Side-chain changes in a nanobody against an archaeal MoaD/ThiS family protein

The target is a MoaD/ThiS family protein from Thermoprotei: MKVKIRLYALLKDLYGLSEEVLEFNEDRVSVEKILQKISEKNDKIRDFMRSRGESIIILLNGVYAPPDTLVRDGDTLDLLPPASGGS

The starting binder is a nanobody, numbered sequentially along its chain: QVQLVESGGGLVQAGGSLRLSCAASGLTYRIGVMGWFRQAPGKEREFVAAIRAAGGAEYADSVKGRFTISRDNSKNTQYLQMNSLKPEDTAVYYCAARLNMFGDLSEGFKYWGQGTQVTVSS

Predicted complex (target, then binder):
Amino acid sequence: MKVKIRLYALLKDLYGLSEEVLEFNEDRVSVEKILQKISEKNDKIRDFMRSRGESIIILLNGVYAPPDTLVRDGDTLDLLPPASGGS
Amino acid sequence: QVQLVESGGGLVQAGGSLRLSCAASGLTYRIGVMGWFRQAPGKEREFVAAIRAAGGAEYADSVKGRFTISRDNSKNTQYLQMNSLKPEDTAVYYCAARLNMFGDLSEGFKYWGQGTQVTVSS
Repeated sequence: MKVKIRLYALLKDLYGLSEEVLEFNEDRVSVEKILQKISEKNDKIRDFMRSRGESIIILLNGVYAPPDTLVRDGDTLDLLPPASGGS
Repeated sequence: QVQLVESGGGLVQAGGSLRLSCAASGLTYRIGVMGWFRQAPGKEREFVAAIRAAGGAEYADSVKGRFTISRDNSKNTQYLQMNSLKPEDTAVYYCAARLNMFGDLSEGFKYWGQGTQVTVSS
């Protein structure tokens, strides 16, 4: 399966890309597995996730998605940082 | 506020089994990791097992193969099946939870239950 990830604001800056298509061998994978793969690809995003990961807002096709939500081929996952007064 | 309530502790003979349960309340959707720790008298609290929301689990070497952690996300409840119990498993067992799904599963727990006594007699 293939999923498009999109990273916003601070997360985009840490990751170095605003979007990417990730590929998995499985037909469905959890949101959690996708986020783990993102953290493995980039040390800065991994460090942010370890320290403040609960504050990241995850939308699957525009709708809040808990970590155990299954993602299908062609889905889009948006990663938004926590709101801040300086952003 | 988050509240963790353990049940299922007690006295059992060596070689026996117990199943611990822990229900979480005061949270709706954000528990990234649930786990169990234990503390024997005069010892430091030690990691036993933890499980992610999507089902990935880790175990301390001392319990691997004998204990199984599981969770039911619809009930915000986790379970610890303890088989082949030994006297050295005697301890107070604590339910624990953290919101952040990232990082080592043995660390970073912020919410704790009151503990349930498990006593394994020889």

All structures and effects on binding come from computed models of the complex, not from measurement.

The first step combines A54D and G56S in the binder's CDR2, where A54 rests against target E32 and G56 has no consistent partner. Computed binding goes down sharply, and no reliable binding mode emerges. The new carboxylate may be repelled by target E32, although the effects of the two changes cannot be separated here.

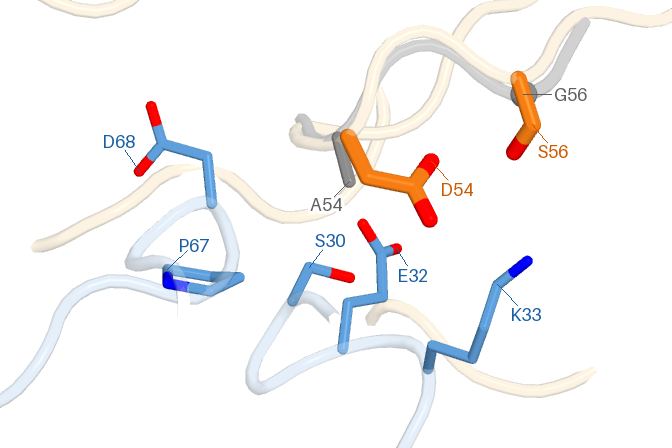
A54D in the A54D/G56S variant, with the old side chain in gray, the new one in orange, and target S30, E32, K33, P67 and D68 in blue. In every panel, a dashed line is a polar contact in that particular model; the description keeps to bonds found in a majority of the models.

The starting design remains the parent, the best design so far, and receives R30Y in CDR1 and F102D in CDR3. R30 makes no lasting contact, whereas F102 lies against target L35, M49 and G53. The variant is expected to be a much weaker binder and cannot be placed with confidence. Burying a charge in this nonpolar patch is probably costly, though R30Y may contribute.

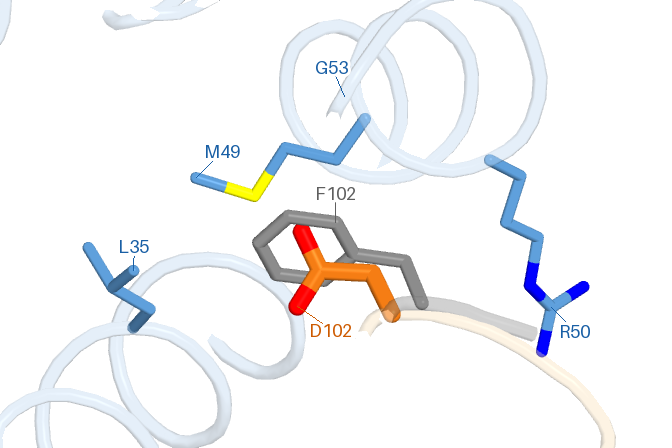
F102D laid onto the parent's pose, with target L35, M49, R50 and G53.

Y29H alters a CDR1 residue that only grazes target Y64. The change is predicted to be neutral and is not kept. The histidine brushes target Y64, P66 and P67, and the binder's framework residue N73 settles against target D68. Such peripheral contacts seem to do little to distinguish one ring from the other.

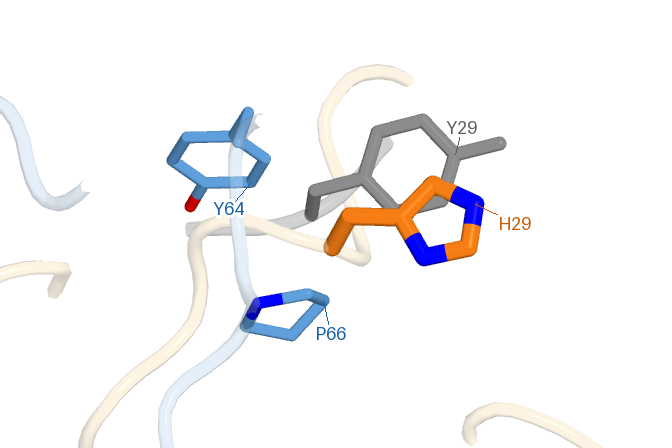
Y29H beside target Y64 and P66.

The next step pairs Y29N with R52G, replacing the same peripheral tyrosine and a CDR2 arginine that leans on target E32. Together they are predicted to diminish binding greatly, and the model finds no dependable arrangement. Glycine removes a positive charge beside an acidic residue and may loosen the loop. That is a plausible cause, but asparagine at position 29 is not tested alone.

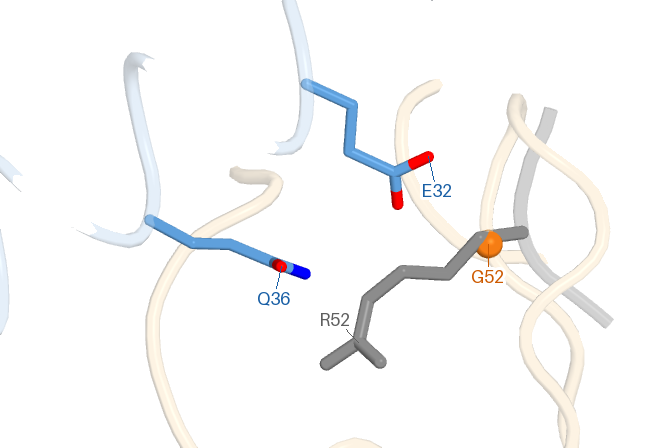
R52G with target E32 and Q36.

A54D is then made by itself, replacing the methyl group that touches target E32. It is predicted to be strongly deleterious, with no trustworthy pose. G56S is therefore not needed to explain the earlier loss. In this parent the aspartate suffices, presumably because it approaches both E32 and D68 of the target.

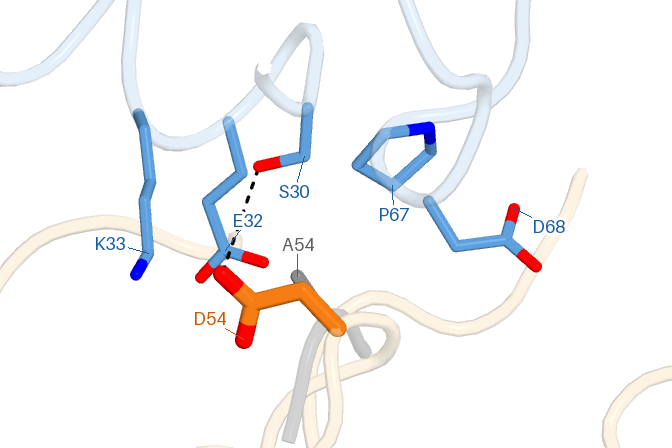
A54D alone, with target S30, E32, K33, P67 and D68.

N100Q lengthens a CDR3 side chain by one methylene. The original asparagine hydrogen bonds to the backbone of target M49 and R50 and to target E54, while fitting against target G53 and E54. Computed binding falls steeply, and the binder's position becomes uncertain. Glutamine offers the same amide, so the loss suggests that reach matters: backbone partners have little freedom to follow a displaced group.

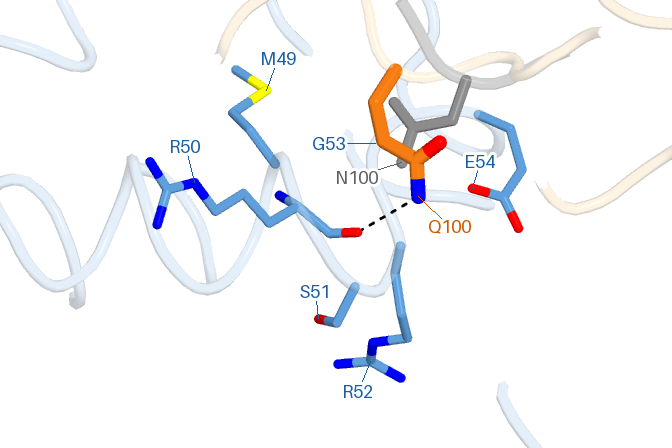
N100Q with the target segment from M49 to E54.

A53Y puts an aromatic ring in CDR2 where alanine touches target P67. This change is predicted to boost binding, and the variant becomes the parent. Y53 lies against target P67 and D68 and makes a backbone hydrogen bond to target E32. Binder A54 also gains contact with target D68, and binder F102 with target S39. Aromatic rings pair well with proline, so the tyrosine probably covers surface that alanine leaves open and helps seat the loop.

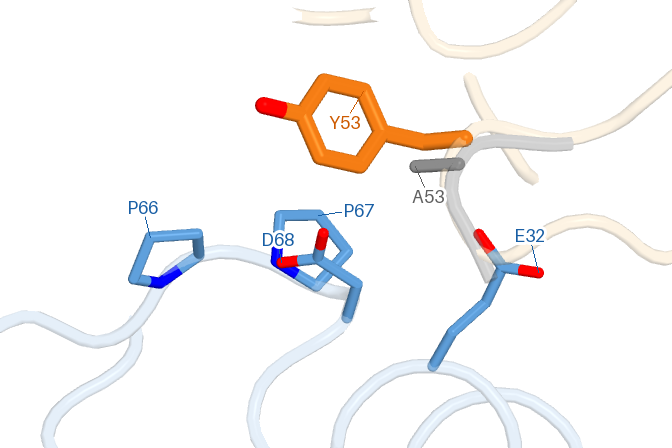
A53Y with target E32, P66, P67 and D68.

With Y53 in place, A54D is tried again. Here A54 touches target E32 and D68 and forms a backbone hydrogen bond to E32. The variant is expected to be a far weaker binder, and no convincing complex is obtained. The neighbouring tyrosine apparently does not offset the cost of an acid between two target acids.

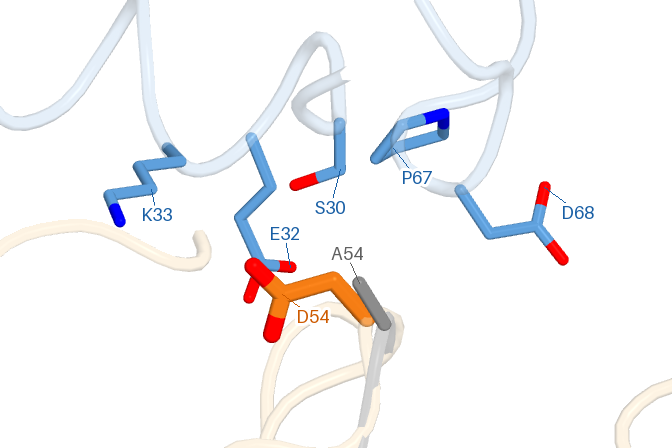
A54D laid onto the pose of the Y53 parent, with target S30, E32, K33, P67 and D68.

Y53D exchanges the ring that covers target P67 and D68 for a short acidic group. Computed binding goes down a long way, leaving the pose unresolved. Aspartate offers little surface to the proline and brings negative charge toward target E32 and D68, and either could account for the loss.

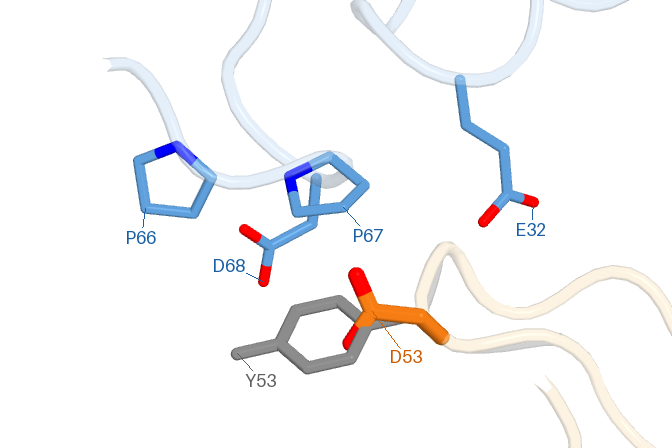
Y53D laid onto the parent's pose, with target E32, P66, P67 and D68.

Y53L instead substitutes an aliphatic side chain for the tyrosine on target P67 and D68. It is predicted to be highly deleterious, and the binder has no well-defined placement. Hydrophobicity alone seems insufficient, perhaps because branched leucine fits where neither a flat ring nor a small methyl group has to reach.

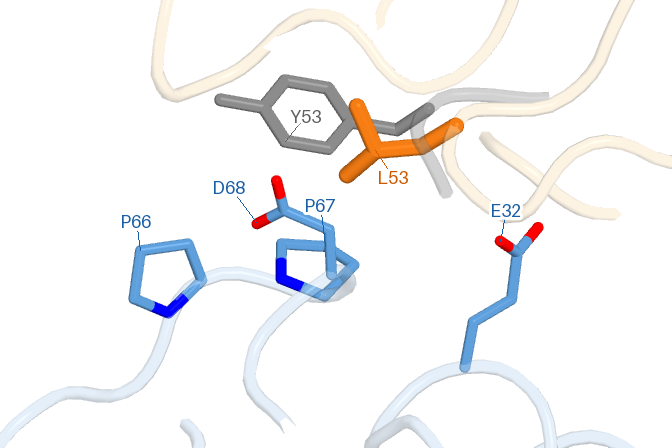
Y53L with target E32, P66, P67 and D68.

Y53G removes the side chain that meets target P67 and D68. The change is predicted to diminish binding severely, with no credible pose, although the starting design did find one with alanine here. Glycine lacks even that methyl contact and may make the backbone beside target E32 too flexible.

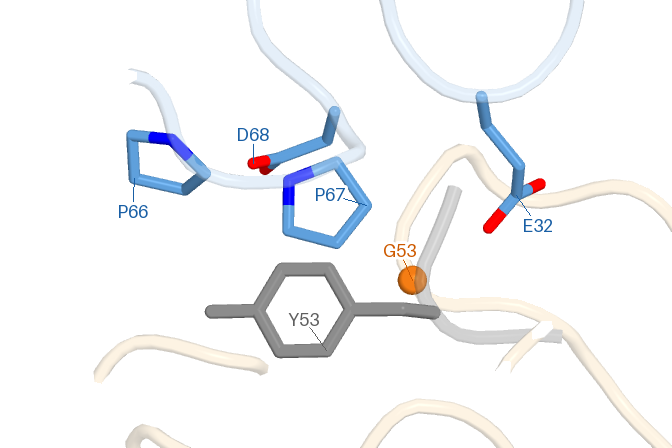
Y53G with target E32, P66, P67 and D68.

Y53R places a long, positive side chain at the same contact with target P67 and D68. The result is expected to be a much weaker binder, and its orientation is unclear. Charge complementarity with the nearby acids apparently cannot replace the fit of a rigid ring.

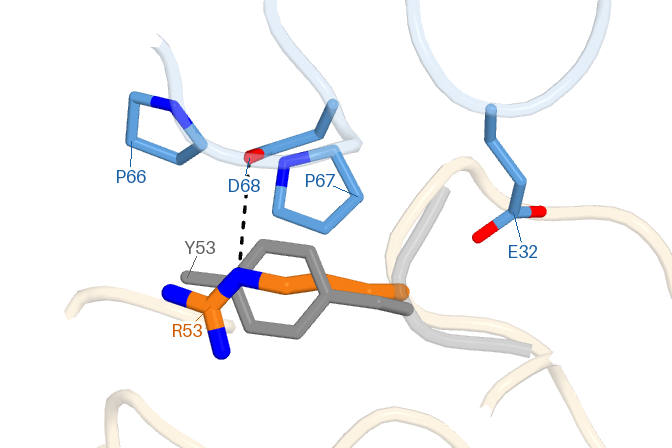
Y53R alone, with target E32, P66, P67 and D68.

Y53R is next combined with L99M, so that the tyrosine on target P67 and D68 is replaced along with a CDR3 leucine that touches target E54. Computed binding drops heavily, again without a reliable complex. Since Y53R does this alone, the step shows only that methionine does not rescue it.

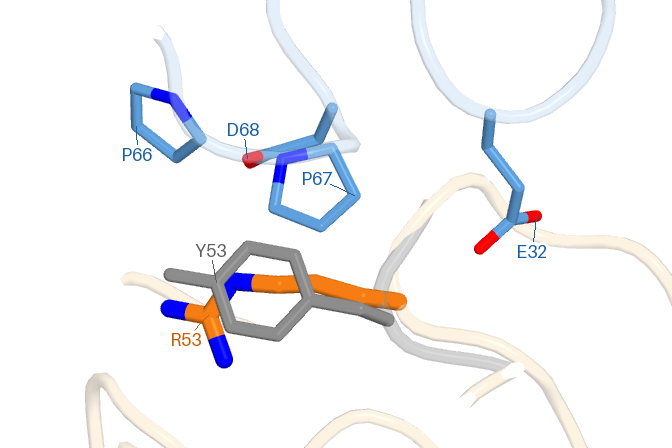
Y53R in the Y53R/L99M variant, with target E32, P66, P67 and D68.

V33P changes a CDR1 residue that has no persistent contact with the target. It is predicted to be beneficial and is carried forward with Y53. The proline makes no steady contact either, but binder F102 now reaches target Q36, while binder M101 leaves target E32. These small shifts do not clearly explain the gain. Proline restricts the backbone and may help position the neighbouring loops.

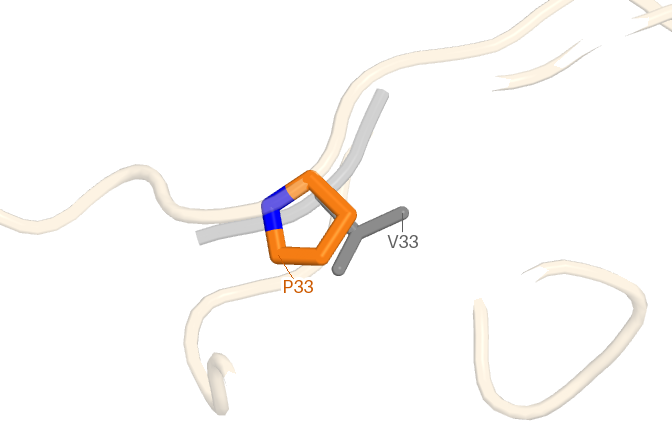
V33P, with no target residue close enough to be drawn.

F102V shrinks the CDR3 side chain that now spans target L35, Q36, S39, M49 and G53. Computed binding goes down markedly. Valine keeps these contacts except for target G53, but binder N100 also loses that residue and its hydrogen bonds to the backbone of target M49 and R50. In CDR1, Y29 moves against target E54 and S55, and R30 hydrogen bonds to target Y64. The binder appears to shift, suggesting that the phenyl ring both fills the patch and holds N100 in register.

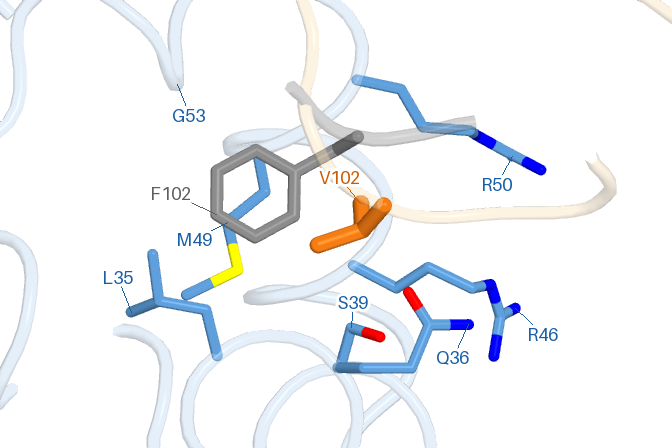
F102V with target L35, Q36, S39, R46, M49, R50 and G53.

A54D and L99R are made together on the parent carrying P33 and Y53. A54 sits against target E32 and D68, with its backbone bonded to E32, and L99 touches target E54. The pair is predicted to boost binding, and both changes enter the parent. D54 keeps the alanine's contacts and now touches and hydrogen bonds to target S30, despite the like charge of E32 close by. R99 lies against target E54, and binder R30 gains contact with target P67.

The arginine may suit its acidic neighbour, though no salt bridge is seen, and it balances the charge added by the aspartate. Because A54D lowers computed binding in the earlier parents, its acceptance here may depend on R99, P33 or both. Neither change is tested alone on this parent, so the gain belongs to the pair.

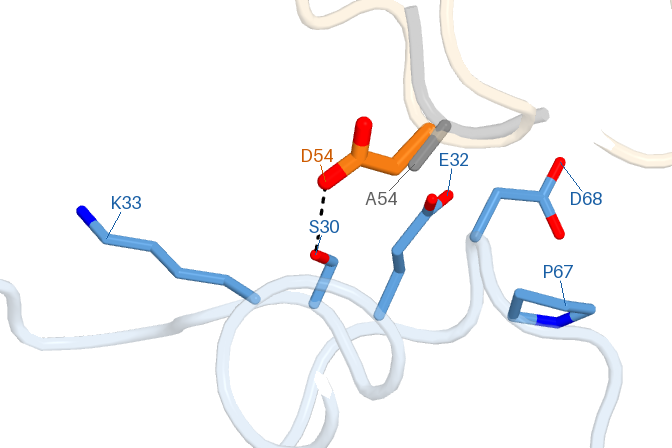
A54D in the A54D/L99R variant, with target S30, E32, K33, P67 and D68.

G103Q adds a side chain to a CDR3 position that only skims target R50. It is predicted to be strongly deleterious, and the model no longer settles on a binding mode. So slight a contact does not explain the loss. Glycine may permit a backbone turn or a close approach that the adjacent F102 needs.

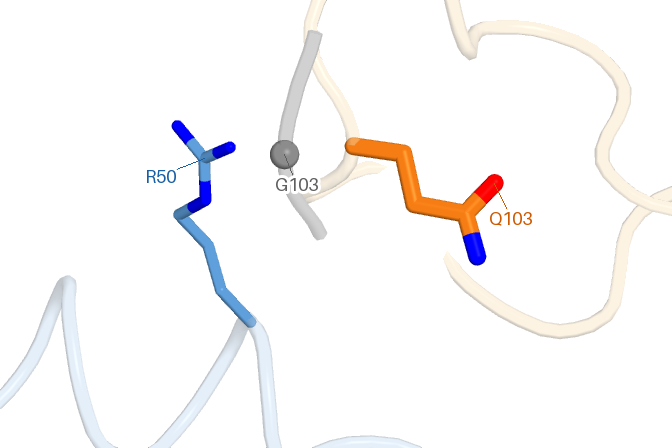
G103Q beside target R50.

N100Y replaces the asparagine that bonds to target E54 and to the backbone of target M49 and R50. The variant is expected to be a far weaker binder. Tyrosine rests on target M49 and R50 without any of those hydrogen bonds. Binder M101 loses target L35 and a backbone hydrogen bond to target Q36, and binder F102 loses target G53, as both come against target E32. A new salt bridge from binder R99 to target E54 does not compensate. As with glutamine, the larger residue probably cannot fit a polar site suited to asparagine.

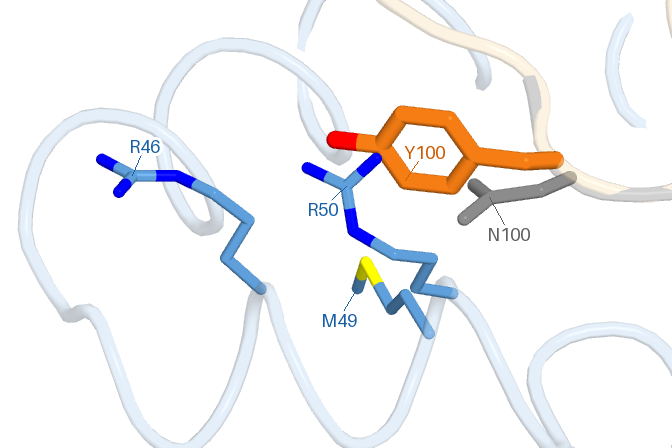
N100Y with target R46, M49 and R50, the old binder laid onto the new pose.

The best design overall carries V33P, A53Y, A54D and L99R. Its interface is modelled with confidence, and it is expected to be a much stronger binder than the starting nanobody.

Its sequence is: QVQLVESGGGLVQAGGSLRLSCAASGLTYRIGPMGWFRQAPGKEREFVAAIRYDGGAEYADSVKGRFTISRDNSKNTQYLQMNSLKPEDTAVYYCAARRNMFGDLSEGFKYWGQGTQVTVSS

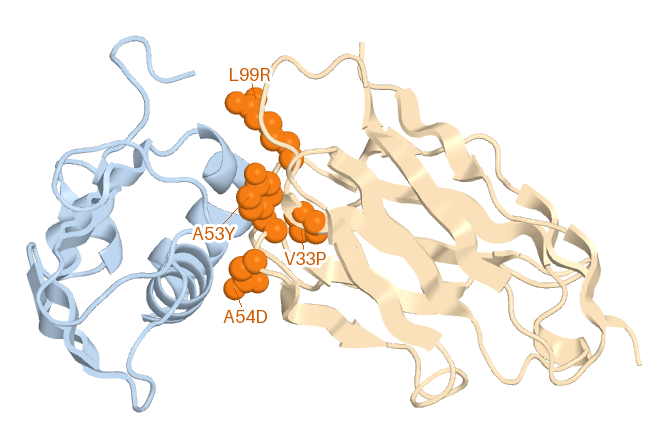
The final complex, with the target in pale blue, the binder in pale orange and the side chains that differ from the start as orange spheres.

The predictions favor a binder that holds two adjoining parts of this target. In CDR3, position 102 calls for a large nonpolar ring against target L35, M49 and their neighbours, supported by M101 on target L35 and P67. Position 100 calls for the short amide of asparagine, bonded to target E54 and the backbone of M49 and R50. Glycine is preferred at 103, beside binder D104 and its salt bridge to target R50.

In CDR2, the models favor tyrosine at 53 over target P67 and D68, with backbone hydrogen bonds from this loop to target E32. Binder R52 beside target E32 and the framework N73 bonded to target D68 complete this side. Proline at 33 is predicted to help indirectly, while position 29 accepts either tyrosine or histidine.

The predictions argue against a smaller residue at 102, a longer one at 100, glutamine at 103, and leucine, glycine or a charged residue at 53. Acidic side chains near target E32 and D68 call for caution, since aspartate at 54 is favored only in the company of R99 and P33.